Biochemist: The surface in question takes in a helix end, the loop after it, and nearby strands leading toward another helix. It belongs to a BlaI/MecI/CopY family transcriptional regulator from Clostridium sp. 'deep sea', and the binder is a nanobody, numbered sequentially along its chain.

Target: MNKRLSDAELDIMLAVWSSDQPVSASTILAELKGKREWALSALMTALSRLIKKGFLRCEKQGRNNLYYFIVDEDEYKQAEGKSILERLYGNSFKNLAVALYNSKAISEKDIAELKSIIEDIKE

Starting nanobody: DVQLVESGGGVVQPGGSLRLSCVASGYTRSIYMMGWYRQAPGKEREKVAHIFRNGSTKYADSAKGRFTISRDESKNTVYLQMNSLRPEDTAAYYCRAQVSSKYKDYWGQGTLVTVSS

Folding the sequences together gives this model.
């Protein structure tokens, strides 16, 4: 099963994960305004693809399609983080952290916060 | 199942502030959204504010700029800070949780907020 989302598919899932369940296609479209211009038909096609990938399921209620997420956001983040670490960084968290620090994606403040979190786990 | 207990309601004058709390217990790991609704006498229950597991928030137009929803994950508690209160904010305020694994809503018993002019 392919668990990776395209950028467009991720934007849809982020909208779904930030909406009451179930969520209508029109609500998803409204949440996507300002991020990406969508025709409703294009959104419906992408929603069908997400259903095939196992991220959503759909129930019909009259003329309306209502969507429920199957894969929650934490589940996706954990799998994606593991995949990126394996594929790009050889399962080395050190290599990932150095790469992010060197690119300025994380700061000295971020490192200090991480250190604090690690110390709390030990307690 | 999930149980929700609200607190923090009371009587305040217009322009005052209150902070509502909602403590969740039971199978709270499956809660993906918590939020506040209100119902004034003779009116339908309406959304006030929602906070989602990912930290995103949504507000009703009537609450924007005056109310803030926040969460303390360590205590399974959601807060509603209500500032600049108006008589129109008088209502019973209910906590709601939505559970992803069962697609079921849970409601608290409500806390009363009265804003008297």
């Amino acid at each position: 099963m392919n668990k990776r989302l395209s950028d467009a598919e991720l934007d849809i899932m982020l909208a779904v994960w930030s909406s009451d369940q179930p969520v209508s296609a029109s609500t998803i479209l409204a949440e996507l305004k300002g991020k990406r211009e969508w025709a409703l038909s294009a959104l419906m096609t992408a929603l069908s693809r997400l259903i095939k990938k196992g991220f959503l399921r759909c129930e019909k209620q009259g003329r309306n399609n209502l969507y429920y997420f199957i894969v929650d956001e934490d589940e996706y983040k954990q799998a994606e983080g593991k995949s990126i670490l394996e594929r790009l960084y050889g399962n080395s968290f050190k290599n990932l952290a150095v790469a992010l620090y060197n690119s300025k994606a994380i700061s000295e403040k971020d490192i200090a916060e991480l250190k604090s979190i690690i110390e709390d786990i030990k307690e | 199942d999930v149980q929700l207990v609200e607190s923090g309601g009371g009587v305040v004058q217009p322009g005052g502030s209150l902070r509502l709390s909602c403590v969740a217990s039971g199978y709270t790991r499956s809660i993906y959204m918590m939020g506040w609704y209100r119902q004034a006498p003779g009116k339908e229950r309406e959304k006030v504010a929602h906070i989602f597991r990912n930290g995103s928030t949504k507000y009703a137009d009537s609450a924007k700029g005056r109310f803030t929803i926040s969460r303390d994950e360590s205590k399974n508690t959601v807060y509603l800070q209500m500032n600049s209160l108006r008589p129109e904010d008088t209502a019973a305020y209910y906590c709601r949780a939505q559970v992803s694994s069962k697609y079921k809503d849970y409601w608290g018993q409500g806390t009363l907020v009265t804003v008297s002019s």

Structural biologist: Every structure and every effect on binding here is computed, not measured. Each round is compared with the best design so far, which we call the reference.

Biochemist: The first round is Q98D, in the binder's CDR3 loop. Does it gain or lose affinity?

Structural biologist: It loses predicted affinity, so Q98 stays. The substitution shortens the side chain and adds a negative charge, but neither design settles convincingly on the target, so there are no contacts to explain the loss.

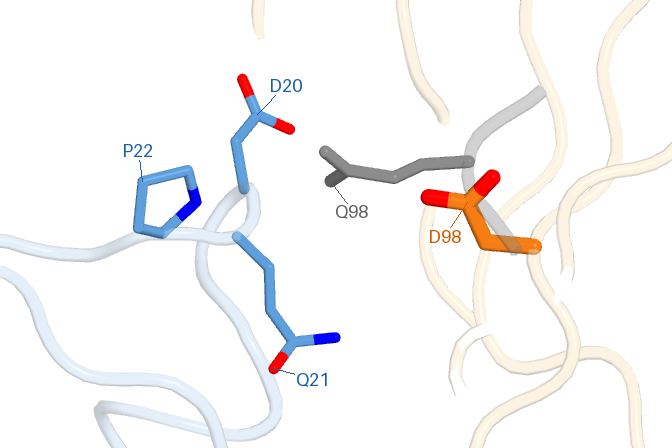
Q98D near target D20, Q21 and P22, with the old side chain gray, the new one orange and target residues blue. Throughout, dashed lines are the polar contacts of just the one model drawn; the discussion ignores those that don't recur across predictions.

Biochemist: How does S101H, also in CDR3, rank against the reference?

Structural biologist: The variant is predicted to bind more strongly and becomes the reference. The nanobody now takes up a defined position, with H101 hydrogen bonding to target E75 and the backbone of target I70. A side chain longer than serine may suit this spot.

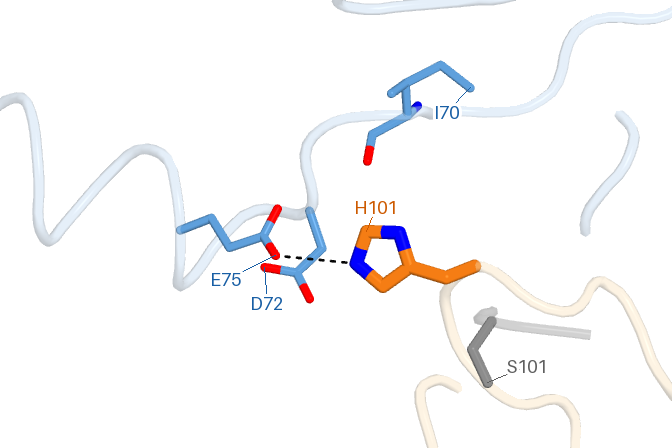
S101H beside target I70, D72 and E75.

Biochemist: Does N54E, in CDR2, make a better or a worse binder?

Structural biologist: A far worse one, by prediction. N54 hydrogen bonds to target S18 and E73 and rests against the latter, whereas the variant cannot be placed reliably. I infer that a negative charge is unwelcome so close to the target's acidic E73.

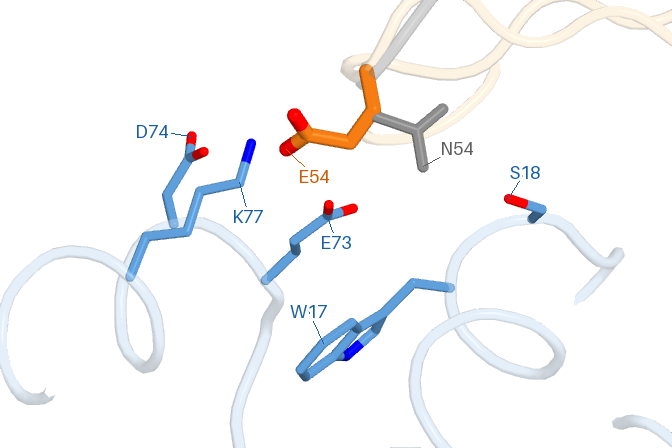
N54E overlaid on the reference pose, near target S18, E73 and D74.

Biochemist: Does F52W/R53G, in the same loop, hold the target more firmly?

Structural biologist: No, much less firmly in the prediction. In the reference, F52 lies against target S18 and S19, and R53 forms salt bridges with target D72 and D74. The variant has no dependable binding mode. The bulkier ring, the missing side chain or glycine's flexibility could each be responsible.

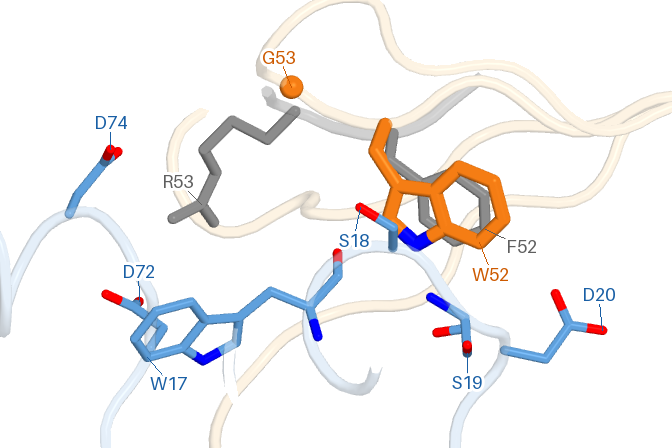
F52W/R53G overlaid on the reference pose, near target S18, S19, D72 and D74.

Biochemist: Is affinity gained or lost with F52L/K58T, both in CDR2?

Structural biologist: Predicted affinity falls steeply, and the docking becomes uncertain. Besides replacing the F52 ring, this removes a lysine that hydrogen bonds to target S19 and the S18 backbone and pairs with target E31. Threonine is short and uncharged, so it probably cannot do that job, though the leucine may share the blame.

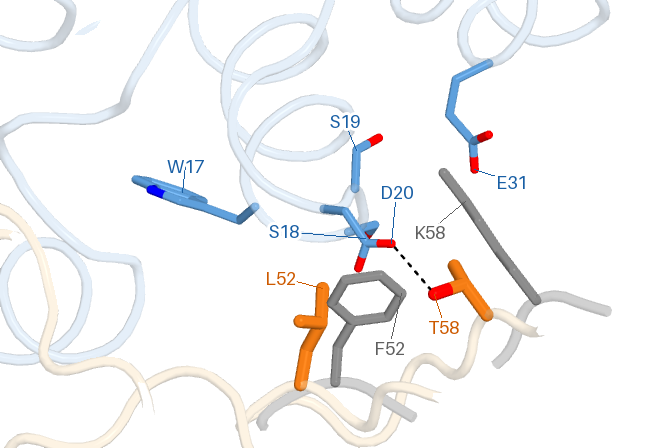
F52L/K58T with target S18, S19 and E31.

Biochemist: Which binds more strongly, F52Y/Q98F or the reference?

Structural biologist: The reference, by a wide computed margin. Q98 leans on target Q21 and hydrogen bonds to its backbone, a bond that a phenylalanine side chain cannot make. Tyrosine meanwhile adds a hydroxyl to the ring beside target S18 and S19. The variant finds no clear position, and I cannot separate the two effects.

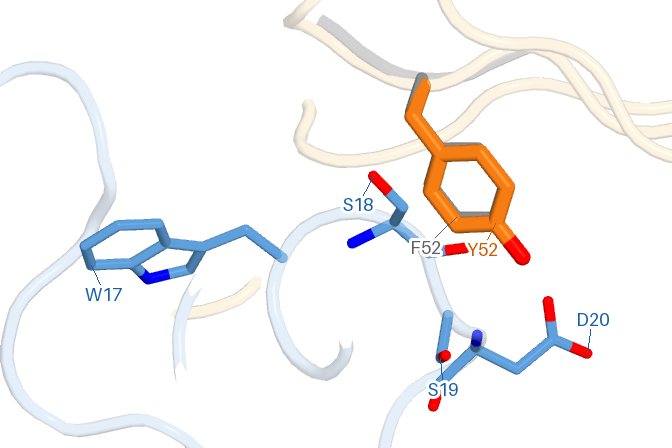
F52Y overlaid on the reference pose, beside target W17, S18, S19 and D20.

Biochemist: Is the binder better or worse with H101R?

Structural biologist: Neither; predicted binding stays comparable, and H101 is kept. Histidine's hydrogen bonds to target E75 and the I70 backbone disappear, and arginine finds no lasting partner. That suggests those particular bonds do not fully explain the earlier gain over serine.

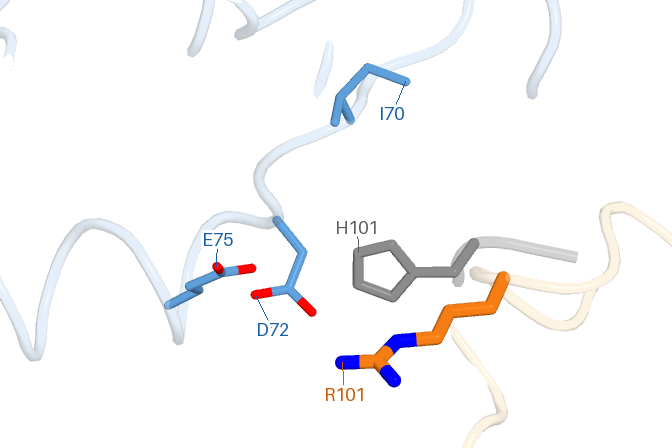
H101R near target I70, D72 and E75.

Biochemist: Is the target bound more firmly with N54S/Y103E?

Structural biologist: No, it is expected to be bound less firmly. N54 contacts target S18 and E73, while Y103, in CDR3, sits against target Y68 and hydrogen bonds to the F69 backbone. With both replaced, the orientation is unresolved. Trading a ring for an acid may be costly, but this pair does not isolate it.

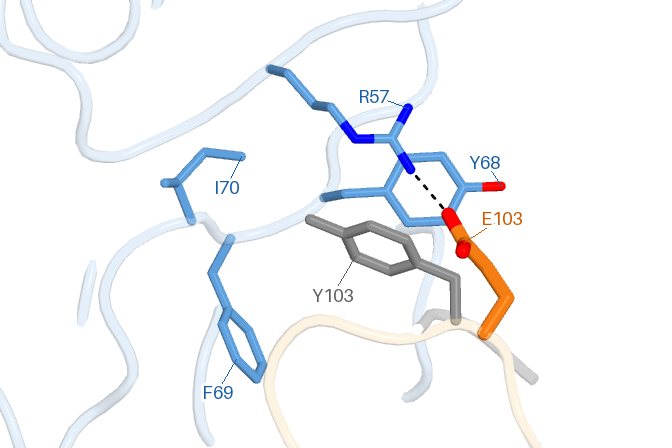
Y103E beside target R57, Y68 and F69.

Biochemist: Does Y103M alone gain or lose affinity?

Structural biologist: It loses modelled affinity, and no trustworthy complex emerges. Methionine is hydrophobic but lacks the flat ring and polar tip that tyrosine offers target Y68 and F69. Hydrophobicity alone seems insufficient here.

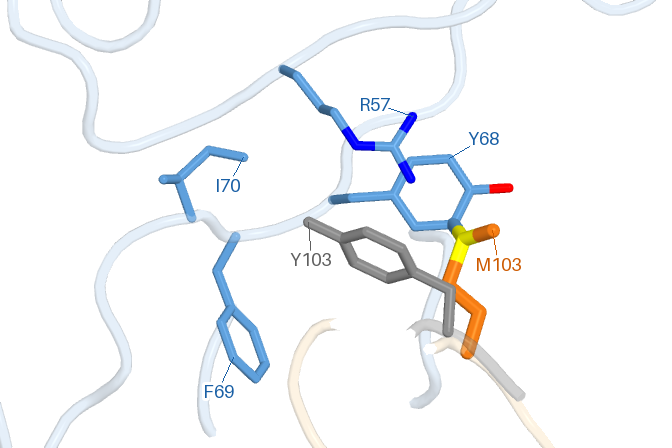
Y103M beside target R57, Y68 and F69.

Biochemist: Where does Y32Q, in CDR1, rank against the reference?

Structural biologist: The reference is predicted to bind more strongly. Y32 nestles against target W17, Q21 and F69 and hydrogen bonds to the target backbone at V16, W17 and S19. Glutamine can also form hydrogen bonds, yet the variant has no settled placement, which points to a need for the ring.

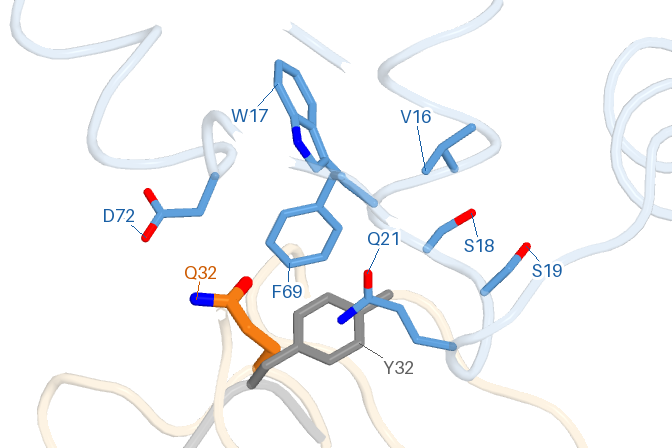
Y32Q among target V16, W17, S19, Q21 and F69.

Biochemist: Does Y32F make a better or a worse binder?

Structural biologist: A better one in the prediction, and it joins S101H in the reference. The backbone hydrogen bonds go with the hydroxyl, but the ring still meets target Q21 and F69. Elsewhere, binder H50 trades its hydrogen bond to target D20 for packing, and binder K58 settles against target E31. The ring appears to matter more than the hydroxyl, which may cost more to strip of water than its bonds repay.

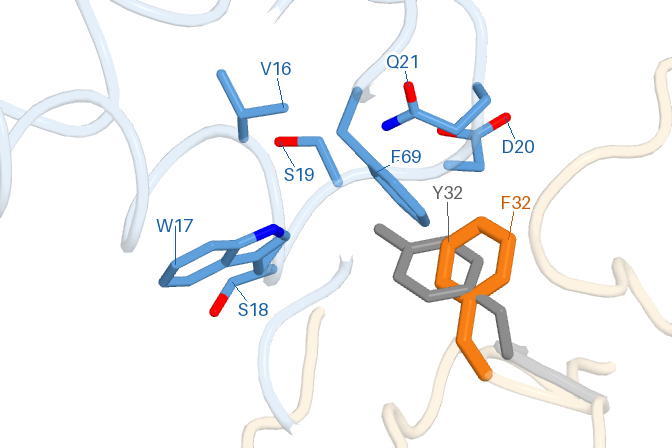
Y32F among target W17, S19, Q21 and F69.

Biochemist: Does N54S/S100P grip the target more firmly?

Structural biologist: No, the computed grip is far weaker, with no credible docking. S100, in CDR3, touches target F69 and hydrogen bonds to target D72. Proline removes the hydroxyl and constrains the backbone, which could distort the loop, but the N54 contacts with target S18 and E73 are at stake too.

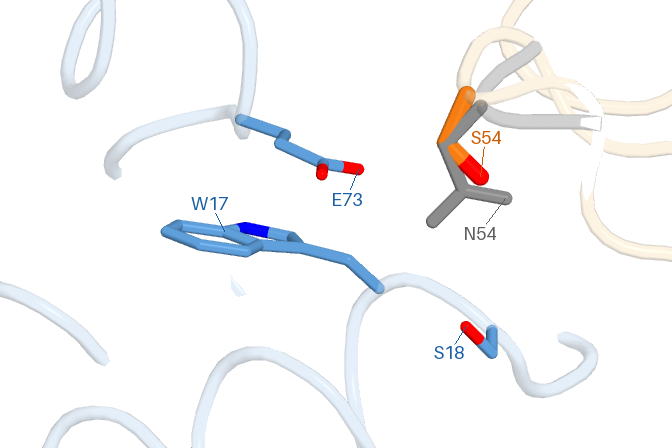
N54S near target W17, S18 and E73.

Biochemist: Does affinity rise or fall with R96K/Y103W, both in CDR3?

Structural biologist: Predicted affinity falls. R96 has a salt bridge with target D20, whereas lysine holds no consistent contact despite its matching charge. Y103, now against target R57 and Y68 and hydrogen bonded to R57, gives way to a tryptophan lying on target Q21, Y68 and F69. Binder F32 gains packing with target W17, and binder N54 loses it with target E73. Either substitution could account for the decline.

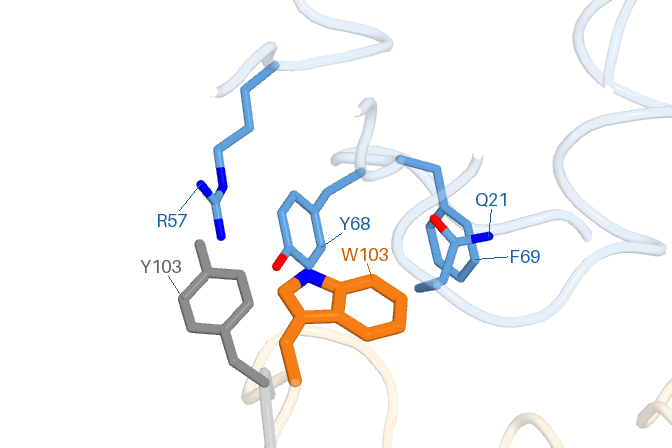
Y103W with target Q21, R57, Y68 and F69.

Biochemist: Which is stronger, the reference or N54S/S56R, in CDR2?

Structural biologist: The variant appears stronger in the prediction, and both substitutions carry forward. S54 only grazes target E73, giving up asparagine's hydrogen bonds. R56 keeps the hydrogen bond that S56 makes to target S18, adds packing there, and forms a salt bridge with E73. That charge pairing is a plausible reason for the gain, although neither substitution is tested alone.

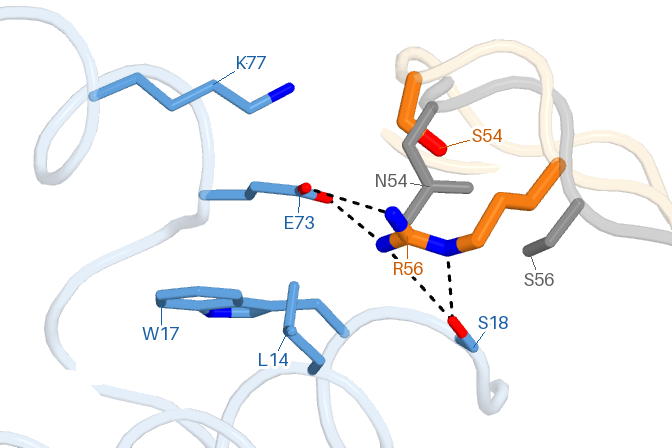
N54S/S56R near target W17, S18 and E73.

Biochemist: Is F52S/R96Y a better or a worse binder?

Structural biologist: Neither; it is modelled as comparable, so the reference stands. F52 covers target S18 and S19, while serine merely brushes target W17. Y96 stays against target D20, with a hydrogen bond replacing the salt bridge. Binder K47 now pairs with D20, binder H50 bonds to the S18 backbone, and binder M33 meets S19. These gains may offset the losses, which include H50 packing against D20 and binder Y103 against target Q21.

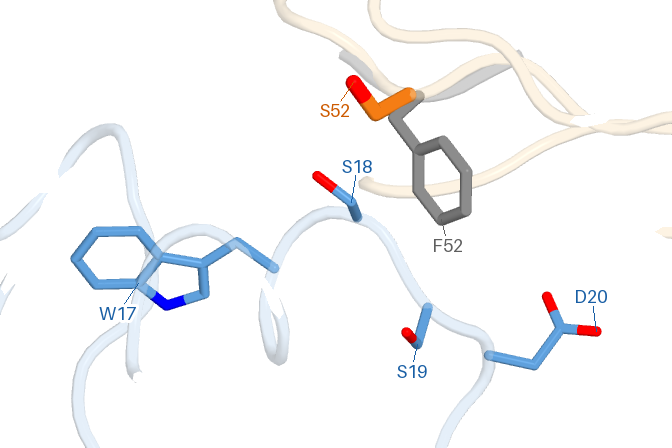
F52S beside target W17, S18, S19 and D20.

Biochemist: Does Y103R leave the target more firmly bound?

Structural biologist: No, about as firmly by prediction, so tyrosine stays. In this reference it contacts target Q21, Y68 and F69, with a hydrogen bond to the F69 backbone. Arginine keeps Y68 and forms a salt bridge with target E59, but approaches the positive target R57, so attraction and repulsion may cancel. Binder K47 and Q98 also pick up contacts with target D20.

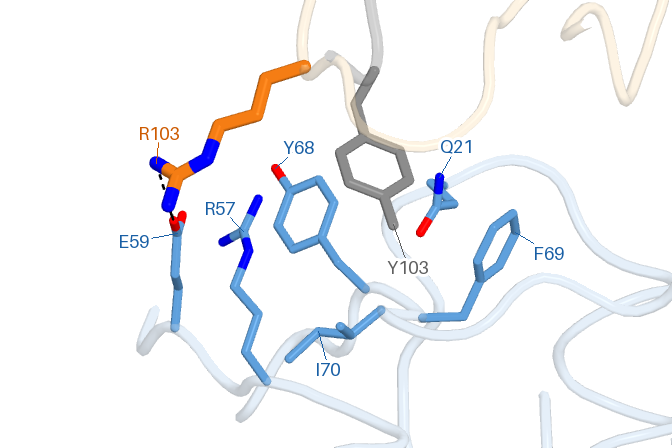
Y103R among target Q21, R57, E59, Y68 and F69.

Biochemist: Does F52V/R53Q gain or lose affinity?

Structural biologist: It gains predicted affinity and becomes the reference. V52 keeps the contact with target S18 but not S19. R53's salt bridge to target D74 gives way to a glutamine that fits against target D72 and D74, hydrogen bonding to D72 and the backbone of E73 and D74.

The neighbors adjust too. Binder F32 shifts from target Q21 to W17, binder K47 pairs with target D20, and binder H50 leaves D20 for the S18 backbone, while binder R56 loses its packing against S18. A closer polar fit may outweigh the lost charge, but the credit belongs to the pair.

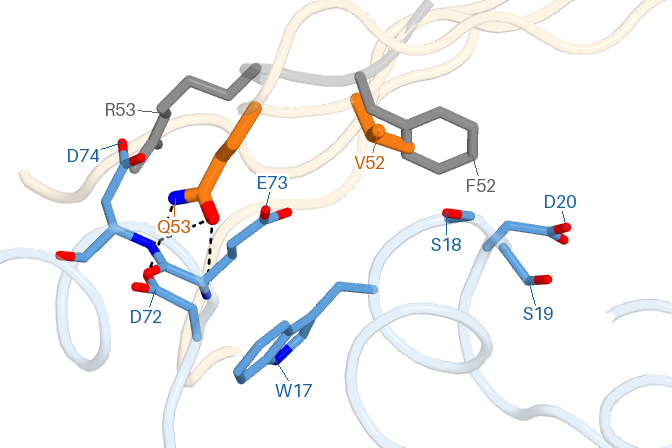
F52V/R53Q with target S18, S19, D72, E73 and D74.

Biochemist: How does Y103R rank when made in this new reference?

Structural biologist: The two look equivalent in predicted strength, and Y103 remains. Tyrosine rests on target R57 and Y68. Arginine lies against R57, like charge beside like charge, and again reaches target E59, while binder H101 regains its bond to the target I70 backbone. The trade seems to balance once more.

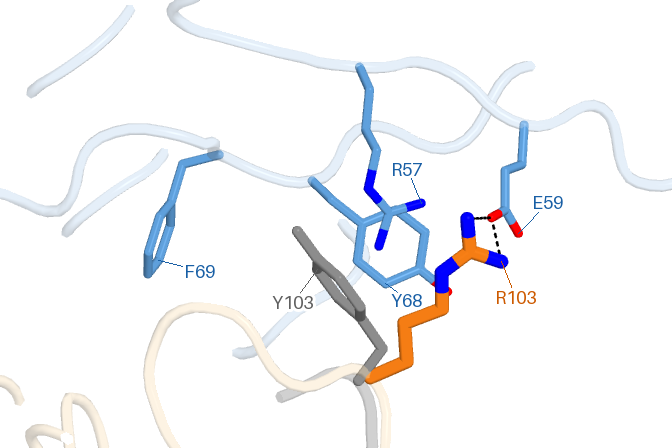
Y103R beside target R57, E59, Y68 and F69.

Biochemist: Which design is best overall?

Structural biologist: The one carrying Y32F/F52V/R53Q/N54S/S56R/S101H. It is predicted to bind far better than the start, with moderate confidence in the modelled interface.

Its sequence: DVQLVESGGGVVQPGGSLRLSCVASGYTRSIFMMGWYRQAPGKEREKVAHIVQSGRTKYADSAKGRFTISRDESKNTVYLQMNSLRPEDTAAYYCRAQVSHKYKDYWGQGTLVTVSS

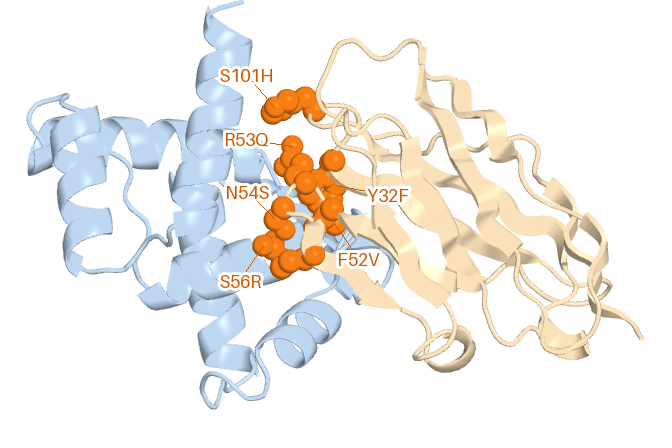
The final complex, with the target pale blue, the binder pale orange and side chains that differ from the start as orange spheres.

Biochemist: What does this target want from a binder?

Structural biologist: The predictions favor an aromatic ring at binder position 32, preferably phenylalanine, against target W17, S19 and F69. Around it they favor positive side chains that reach the target's acids: R56 to E73, K58 to E31, and R96 and framework K47 to D20.

Polar binder residues supply further hydrogen bonds, with Q53 along target D72 to D74, S100 at D72, H101 at E75, and H50 and Q98 on the backbone of S18 and Q21. Small residues suit binder positions 52 and 54, at least alongside Q53 and R56. Position 103 takes tyrosine against target R57 and Y68, and arginine is tolerated there and at 101 without predicted gain.

The predictions argue against acids at binder positions 54 and 98, even though only the former has a likely explanation, and against glutamine at 32 or methionine at 103. Glycine at 53, threonine at 58, lysine at 96, phenylalanine at 98 and proline at 100 also deserve caution, although each appears only in a paired substitution.